Researcher: The target is an excisionase-family DNA binding domain from Mycolicibacterium: MSQDRVRLDAVGDMLTTAQAAKLLGVSQNSIRRYARDGLIPAHKVGKRLLRFRRDDLIRLISKSDKSA

The starting antibody Fv is: VH: EVQLLESGGGLVQPGGSLRLSCAASGFTVDDYDMSWVRQAPGKGLEWVSSITLEEDDTYYADSVKGRFTISRDNSKNTLYLQMNSLRAEDTAVYYCARHAEPFLNEPPEDDVWGQGTTVTVSS VL: QAVLTQPASLSASPGASASLTCTLRSGINVGGKAIYWYQQKPGSPPQYLLRYLSDSNKQQGSGVPSRFSGSKDASANAGILLISGLQSEDEADYYCMISHDDSDVFGGGTKLTVL

The two are predicted to dock like this:
């Protein structure tokens, strides 16, 4: 039984870096770089934690799917 | 007010080791992504290594993987680069840099660079 | 097959404009990359100028004059640094940088001469 299952219904529709990485199918470093570069909006919680709105991540997936 | 000051450079023989330090003031080093960037004499900028604000994950250029280690010590507000198995091609000025983070709930900040410290690897 | 290509040198007259290009390797689309620009004067560390992803997502460095601006040329697959109203103090090396494959990658730099 996996104990690292990502919860997509996180409080306030805010996802952790790990949850965002699983949703987008990329590494956690990719999520951090997307945030640094402004590709996805990020919230800083406390000093060192990042949070992402589910809708913003889904919007990025939708853009990626239109690459034809 | 925000400053980065590198130290620990010097002359070292091939195969030797050196530890660079980057003392930060005006901000907390653990709150930012931090990087080392080097510049060989008469050459351009080359990214060397980064450490992330979340989880302290580390990343390295292929040219230094397995030889260099980036780390930081919050109690001393200092970033480090441990350089082992040094080669002539590692000769450069080494800069530390703080990356800006465009967070929605905070004002934007600039990237900040130190003054550099010189490493010379020569027999 | 460099990830980023910049011309080695560029010359322009005082008061004119200089357009510095940063071309991405085939297979990396400029549209999805934030382009960072740095200025380096002889004997000094690099200084941050600006970051450009799009007109709605860009950031000017503190104290960087508004005559420095970023853009992209999608048909050339390139980031652009425009310097208008050139002044003698703009004579410097200019580097672009992007994130690529979990790395930061710099261009080779352009030496701008103001004559």
């Amino acid at each position: 039984m996996s104990q690292d299952r990502v919860r997509l219904d996180a409080v306030g529709d805010m996802l952790t870096t790990a949850q965002a990485a699983k949703l987008l199918g990329v590494s956690q470093n990719s999520i951090r770089r997307y945030a640094r570069d402004g590709l996805i909006p990020a919230h800083k919680v406390g000093k060192r934690l990042l949070r992402f709105r589910r809708d913003d991540l889904i919007r990025l997936i939708s853009k990626s799917d239109k690459s034809a | 007010e925000v400053q980065l000051l590198e130290s620990g450079g010097g002359l070292v023989q091939p195969g030797g080791s050196l530890r660079l330090s980057c003392a930060a003031s005006g901000f907390t080093v653990d709150d930012y992504d931090m990087s080392w960037v080097r510049q060989a004499p008469g050459k351009g900028l080359e990214w060397v290594s980064s450490i992330t604000l979340e989880e302290d994950d580390t990343y390295y250029a292929d040219s230094v993987k397995g030889r260099f280690t980036i780390s930081r010590d919050n109690s001393k507000n200092t970033l480090y680069l441990q350089m082992n198995s040094l080669r002539a091609e590692d000769t450069a000025v080494y800069y530390c840099a703080r990356h800006a983070e465009p967070f929605l709930n905070e004002p934007p900040e600039d990237d900040v660079w130190g003054q550099g410290t010189t490493v010379t690897v020569s027999s | 097959q460099a990830v980023l290509t910049q011309p080695a040198s560029l010359s322009a007259s005082p008061g004119a404009s200089a357009s510095l290009t940063c071309t991405l390797r085939s297979g990396i689309n400029v549209g999805g990359k934030a382009i960072y620009w740095y200025q380096q004067k002889p004997g000094s560390p690099p200084q941050y100028l600006l970051r450009y992803l799009s007109d709605s997502n860009k950031q000017q460095g503190s104290g960087v004059p508004s005559r420095f601006s970023g853009s992209k040329d999608a048909s050339a697959n390139a980031g652009i640094l425009l310097i208008s109203g050139l002044q003698s103090e703009d004579e410097a090396d200019y580097y672009c940088m992007i994130s690529h494959d979990d790395s930061d990658v710099f261009g080779g730099g352009t030496k701008l001469t103001v004559l």

Where do they meet?

Modeller: The heavy-chain loops face a basic surface that includes target Arg32, Lys44 and Arg48, along with nonpolar Leu50. The light chain sits around target Asn29 and Arg36 to Leu39. Numbering is sequential along each chain, not by an antibody scheme. All structures and effects here are computed, not measured.

Researcher: Briefly, heavy-chain D31E and binding?

Modeller: It improves predicted binding and becomes the incumbent, the design to beat. Both acids rest against target Lys47 from CDR-H1. Elsewhere, heavy-chain Glu54 gains contact with target Leu49, while heavy-chain Asp30 loses a salt bridge and Tyr59 a hydrogen bond. These contacts don't explain the gain.

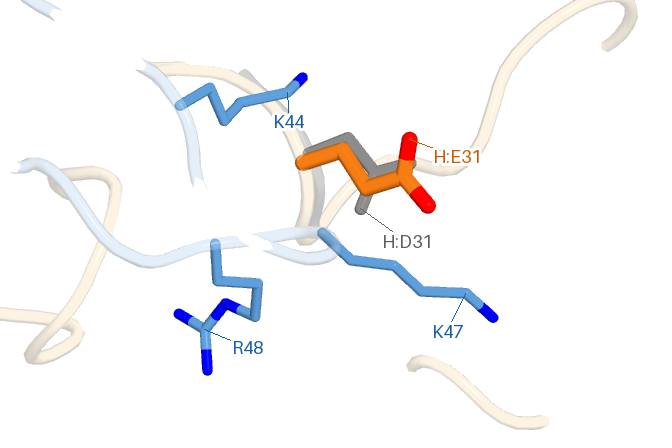
Heavy-chain D31E, with the old side chain gray, the new one orange, and target Lys44, Lys47 and Arg48 blue. These views use one predicted model apiece and draw its polar contacts as dashes; the text counts only contacts that most of the models share.

Researcher: Does heavy-chain N105R make the association less stable?

Modeller: No, predicted stability is about the same, so Asn105 stays. This CDR-H3 asparagine touches target His43 and hydrogen-bonds to the Lys44 backbone. Arginine finds no lasting partner, and neighbouring Leu104 loses contacts too. A new salt bridge from heavy-chain Glu101 to target Lys44 may compensate.

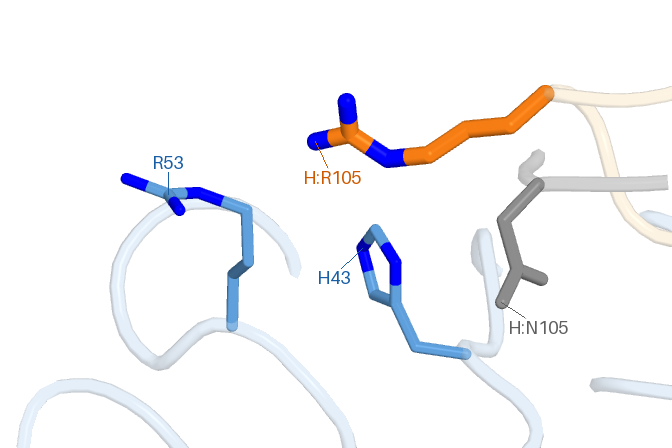
Heavy-chain N105R near target His43 and Arg53, with the old binder laid onto the new pose.

Researcher: Sort light-chain Y36A: stronger binder, weaker binder or no change?

Modeller: Weaker, by prediction. Tyr36 in CDR-L1 hydrogen-bonds to target Asp37 and the Arg36 backbone. Alanine has neither the reach nor the hydroxyl, which may be why the mutant cannot be placed reliably.

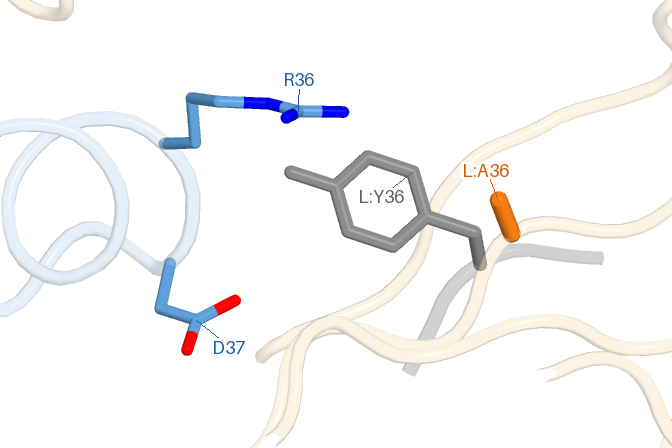
Light-chain Y36A beside target Arg36 and Asp37.

Researcher: What does light-chain R51Y do to binding?

Modeller: It is predicted to impair it severely. This framework arginine hydrogen-bonds to the backbone of target Asp37. A rigid, neutral ring probably cannot replace that long, charged donor, though the mutant's pose is too uncertain to show it.

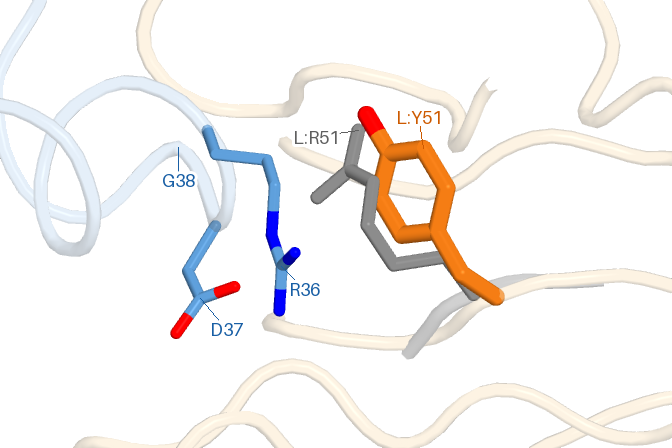
Light-chain R51Y laid onto the earlier pose, with target Arg36, Asp37 and Gly38.

Researcher: Do heavy-chain E31K and Y59H with light-chain L53R destabilize the complex?

Modeller: Yes, the modelled association is far less stable. The original residues lie against target Lys47, Asn29 and Leu39 respectively, and the mutant has no dependable pose. Adding positive charge beside a lysine and a leucine looks unfavorable, but no single edit can be blamed.

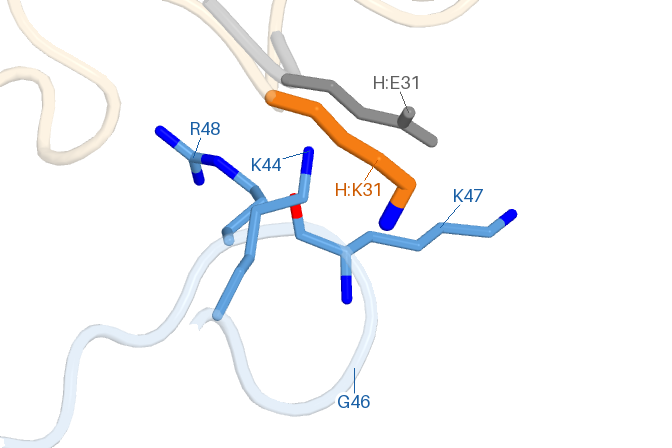
Heavy-chain E31K laid onto the earlier pose, near target Lys44, Lys47 and Arg48.

Researcher: Is light-chain A34H stronger, weaker or unchanged?

Modeller: Weaker in the prediction. Ala34 in CDR-L1 fits against target Asp37, and an imidazole ring may crowd that spot. This is inference, since the new contacts are unresolved.

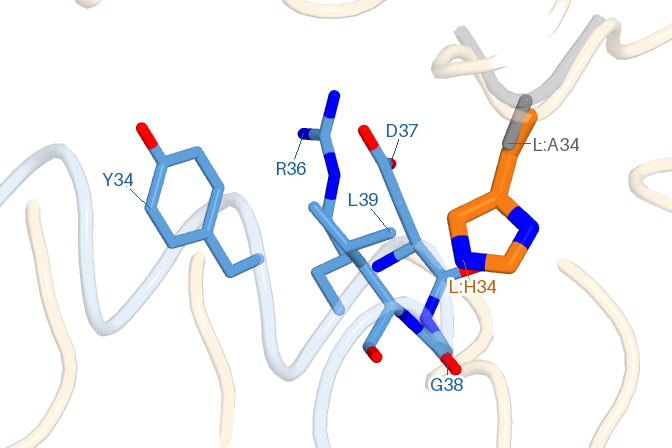
Light-chain A34H laid onto the earlier pose, near target Asp37, Gly38 and Leu39.

Researcher: Briefly, heavy-chain L53W with light-chain D102Q and D104E?

Modeller: Together they impair predicted binding. In the incumbent, heavy-chain Leu53 leans on target Arg48. In CDR-L3, Asp102 hydrogen-bonds to target Asn29 and, through its backbone, Arg33, while Asp104 forms salt bridges with target Arg33 and Arg36. No trustworthy arrangement emerges for the mutant, so the effects of added bulk, lost charge and longer reach cannot be separated.

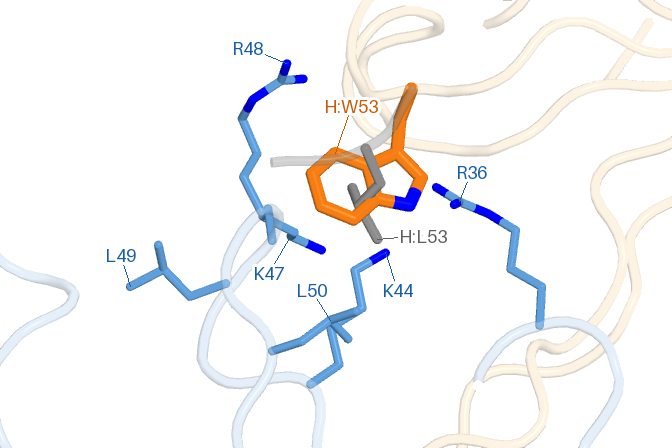
Heavy-chain L53W among target Lys44, Arg48 and Leu50.

Researcher: Does heavy-chain L53Q make the association less stable?

Modeller: Yes, computed stability falls. At this CDR-H2 position, glutamine trades leucine's packing against target Arg48 for hydrogen bonds to the same residue. That suggests nonpolar contact is worth more here than extra polar bonds.

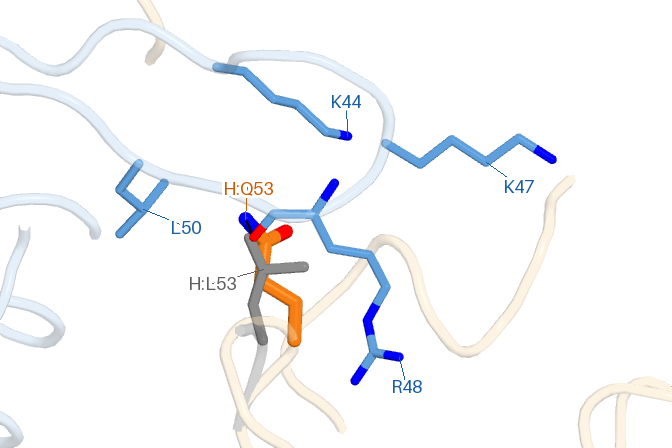
Heavy-chain L53Q with target Lys44, Arg48 and Leu50.

Researcher: Which bin for heavy-chain D57R: stronger, weaker or no change?

Modeller: Much weaker, as modelled. Asp57 in CDR-H2 forms a salt bridge with target Arg32. Reversing the charge probably turns attraction into repulsion, and the mutant finds no convincing placement.

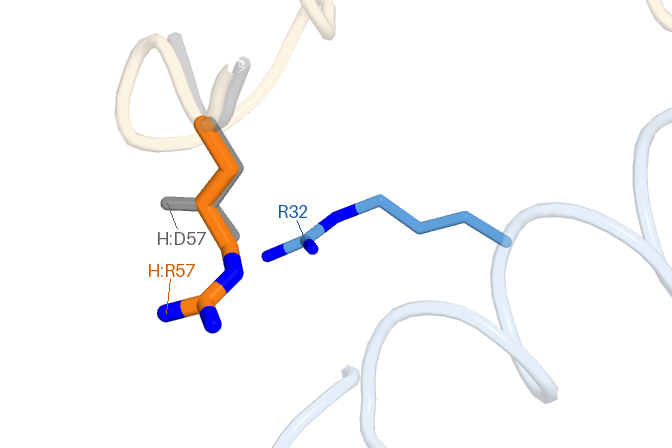
Heavy-chain D57R laid onto the earlier pose, beside target Arg32.

Researcher: Heavy-chain L53F and binding?

Modeller: It greatly improves predicted binding and joins D31E in the incumbent. Where leucine meets only target Arg48, phenylalanine also reaches Lys44 and Leu50, and its backbone hydrogen-bonds to Arg48. The flat ring plausibly suits a surface made of leucine and the hydrocarbon stems of basic residues. Around it, heavy-chain Asp30 regains its salt bridge to target Arg48, and heavy-chain Glu101 replaces Glu106 as the charge partner of target Lys44.

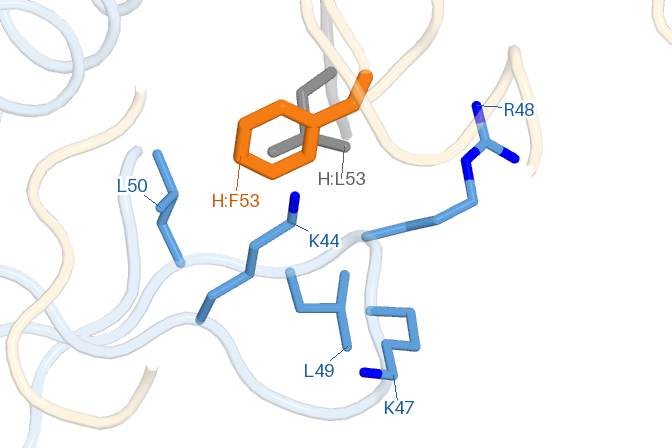
Heavy-chain L53F with target Lys44, Arg48 and Leu50.

Researcher: Do heavy-chain Y59L and P102H with light-chain L53M make the association less stable?

Modeller: No, it is predicted to be more stable, and all three enter the incumbent. Heavy-chain Leu59 gives up tyrosine's hydrogen bond to target Asn29 and only grazes Asn29 and Arg33. In CDR-H3, His102 contacts target Asp37, whereas proline meets Arg36. Light-chain Met53 keeps leucine's contact with target Leu39. Histidine may suit its acidic neighbour, but the credit belongs to the set.

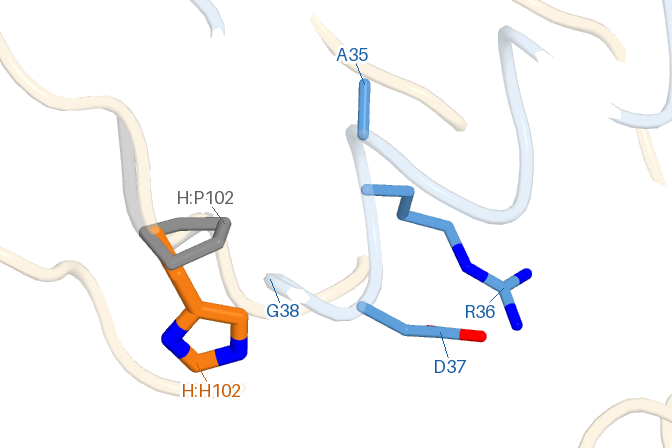
Heavy-chain P102H near target Ala35, Arg36 and Asp37.

Researcher: Sort heavy-chain L59N: stronger, weaker or no change?

Modeller: Essentially no predicted change, so Leu59 stays. Asparagine hydrogen-bonds to target Asn29, which leucine merely brushes. The bond may only repay the cost of displacing water from both amides.

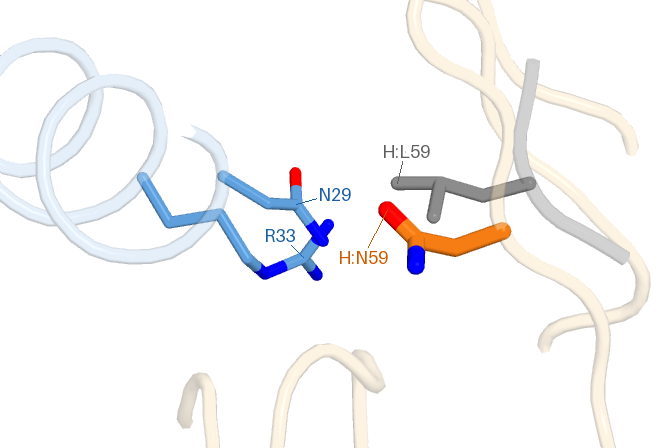
Heavy-chain L59N beside target Asn29 and Arg33.

Researcher: How does heavy-chain E54W affect binding?

Modeller: It sharply impairs computed binding. Glu54 in CDR-H2 forms a salt bridge with target Arg32 and hydrogen-bonds to Thr17 and the Leu50 backbone. Tryptophan lies against target Arg32, Arg48 and Leu49 but makes none of those bonds, and heavy-chain Asp57 loses its salt bridge too. New salt bridges elsewhere apparently cannot make up for that network.

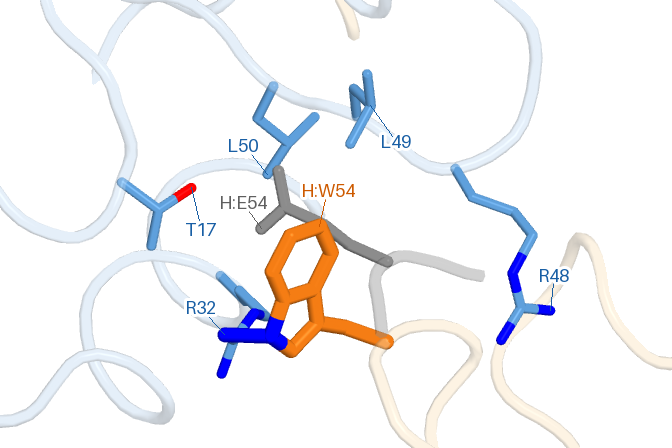
Heavy-chain E54W among target Thr17, Arg32, Arg48, Leu49 and Leu50.

Researcher: Does heavy-chain D30E destabilize the complex?

Modeller: No, modelled stability is about the same, and Asp30 stays. Either acid in this CDR-H1 position holds target Arg48 through packing, a salt bridge and a backbone hydrogen bond, so the extra length seems to be tolerated.

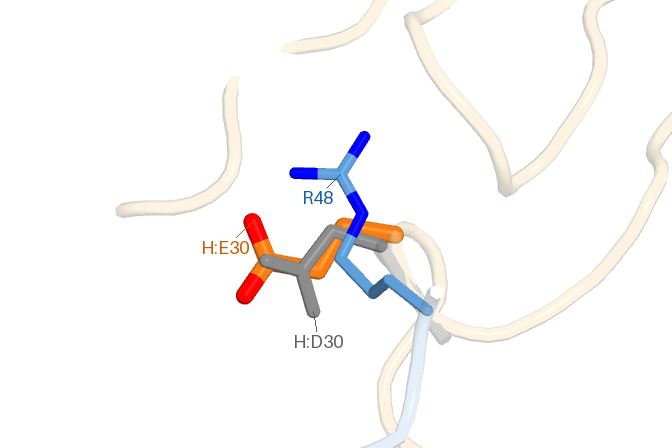
Heavy-chain D30E beside target Arg48.

Researcher: Stronger, weaker or unchanged for heavy-chain Y32D and H102Y with light-chain M53Y?

Modeller: A weaker binder is predicted. Heavy-chain Asp32 gains a salt bridge to target Lys44, which Tyr32 hardly reaches, and the new tyrosines keep the contacts with target Asp37 and Leu39. The main visible loss is heavy-chain Glu101's packing against target Lys44. That doesn't clearly explain the decline or single out an edit.

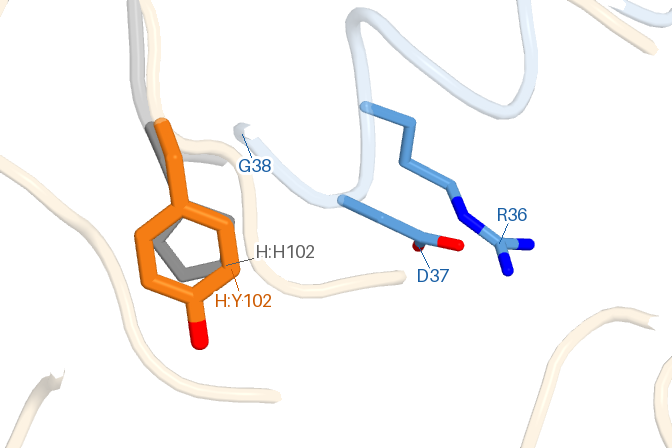
Heavy-chain H102Y near target Arg36, Asp37 and Gly38.

Researcher: Briefly, light-chain D102N and binding?

Modeller: Little or no predicted effect, so the incumbent stands. Asparagine keeps the contact with target Asn29 and the backbone hydrogen bond to Arg33, and adds a bond to the Ser30 backbone. The negative charge appears dispensable here.

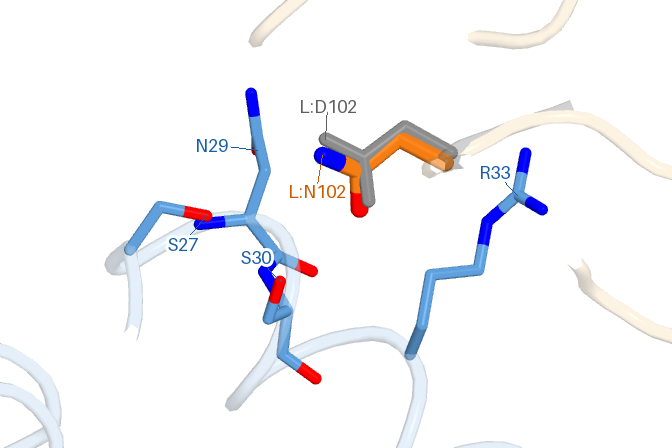
Light-chain D102N with target Asn29, Ser30 and Arg33.

Researcher: Which design ranks highest overall?

Modeller: The one carrying heavy-chain D31E, L53F, Y59L and P102H with light-chain L53M. Its predicted binding is far better than the starting design's, and its interface is modelled with confidence. Its sequence is: VH: EVQLLESGGGLVQPGGSLRLSCAASGFTVDEYDMSWVRQAPGKGLEWVSSITFEEDDTLYADSVKGRFTISRDNSKNTLYLQMNSLRAEDTAVYYCARHAEHFLNEPPEDDVWGQGTTVTVSS VL: QAVLTQPASLSASPGASASLTCTLRSGINVGGKAIYWYQQKPGSPPQYLLRYMSDSNKQQGSGVPSRFSGSKDASANAGILLISGLQSEDEADYYCMISHDDSDVFGGGTKLTVL

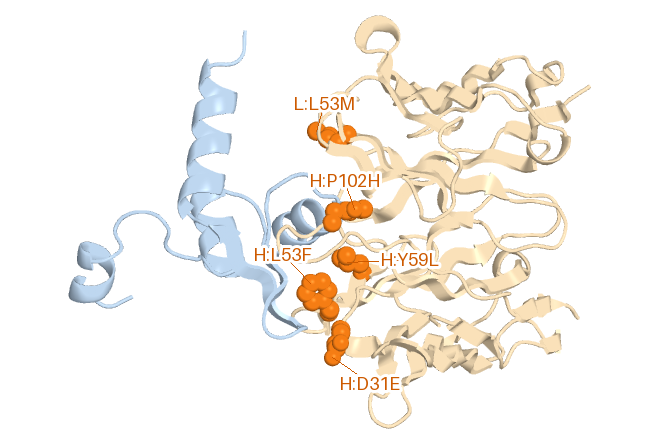
The whole final complex, with the target pale blue, the binder pale orange and side chains that differ from the start as orange spheres.

Researcher: What does this target want from a binder?

Modeller: The predictions favor acids facing its arginines: heavy-chain Glu54 and Asp57 at target Arg32, and either acid at heavy-chain position 30 for Arg48. Light-chain Asp104 pairs with target Arg33 and Arg36, though no mutant isolates its value. They also favor phenylalanine at heavy-chain position 53, against target Lys44, Arg48 and Leu50. Around target Asp37, they favor the light-chain hydrogen-bond donors Tyr36 and Arg51, and alanine over histidine at light-chain position 34.

Heavy-chain positions 59 and 105 and light-chain position 102 allow some variation. The predictions argue against placing positive charge opposite target Arg32, replacing a well-bonded charged residue with an aromatic ring, or assuming that an extra hydrogen bond or salt bridge means tighter binding.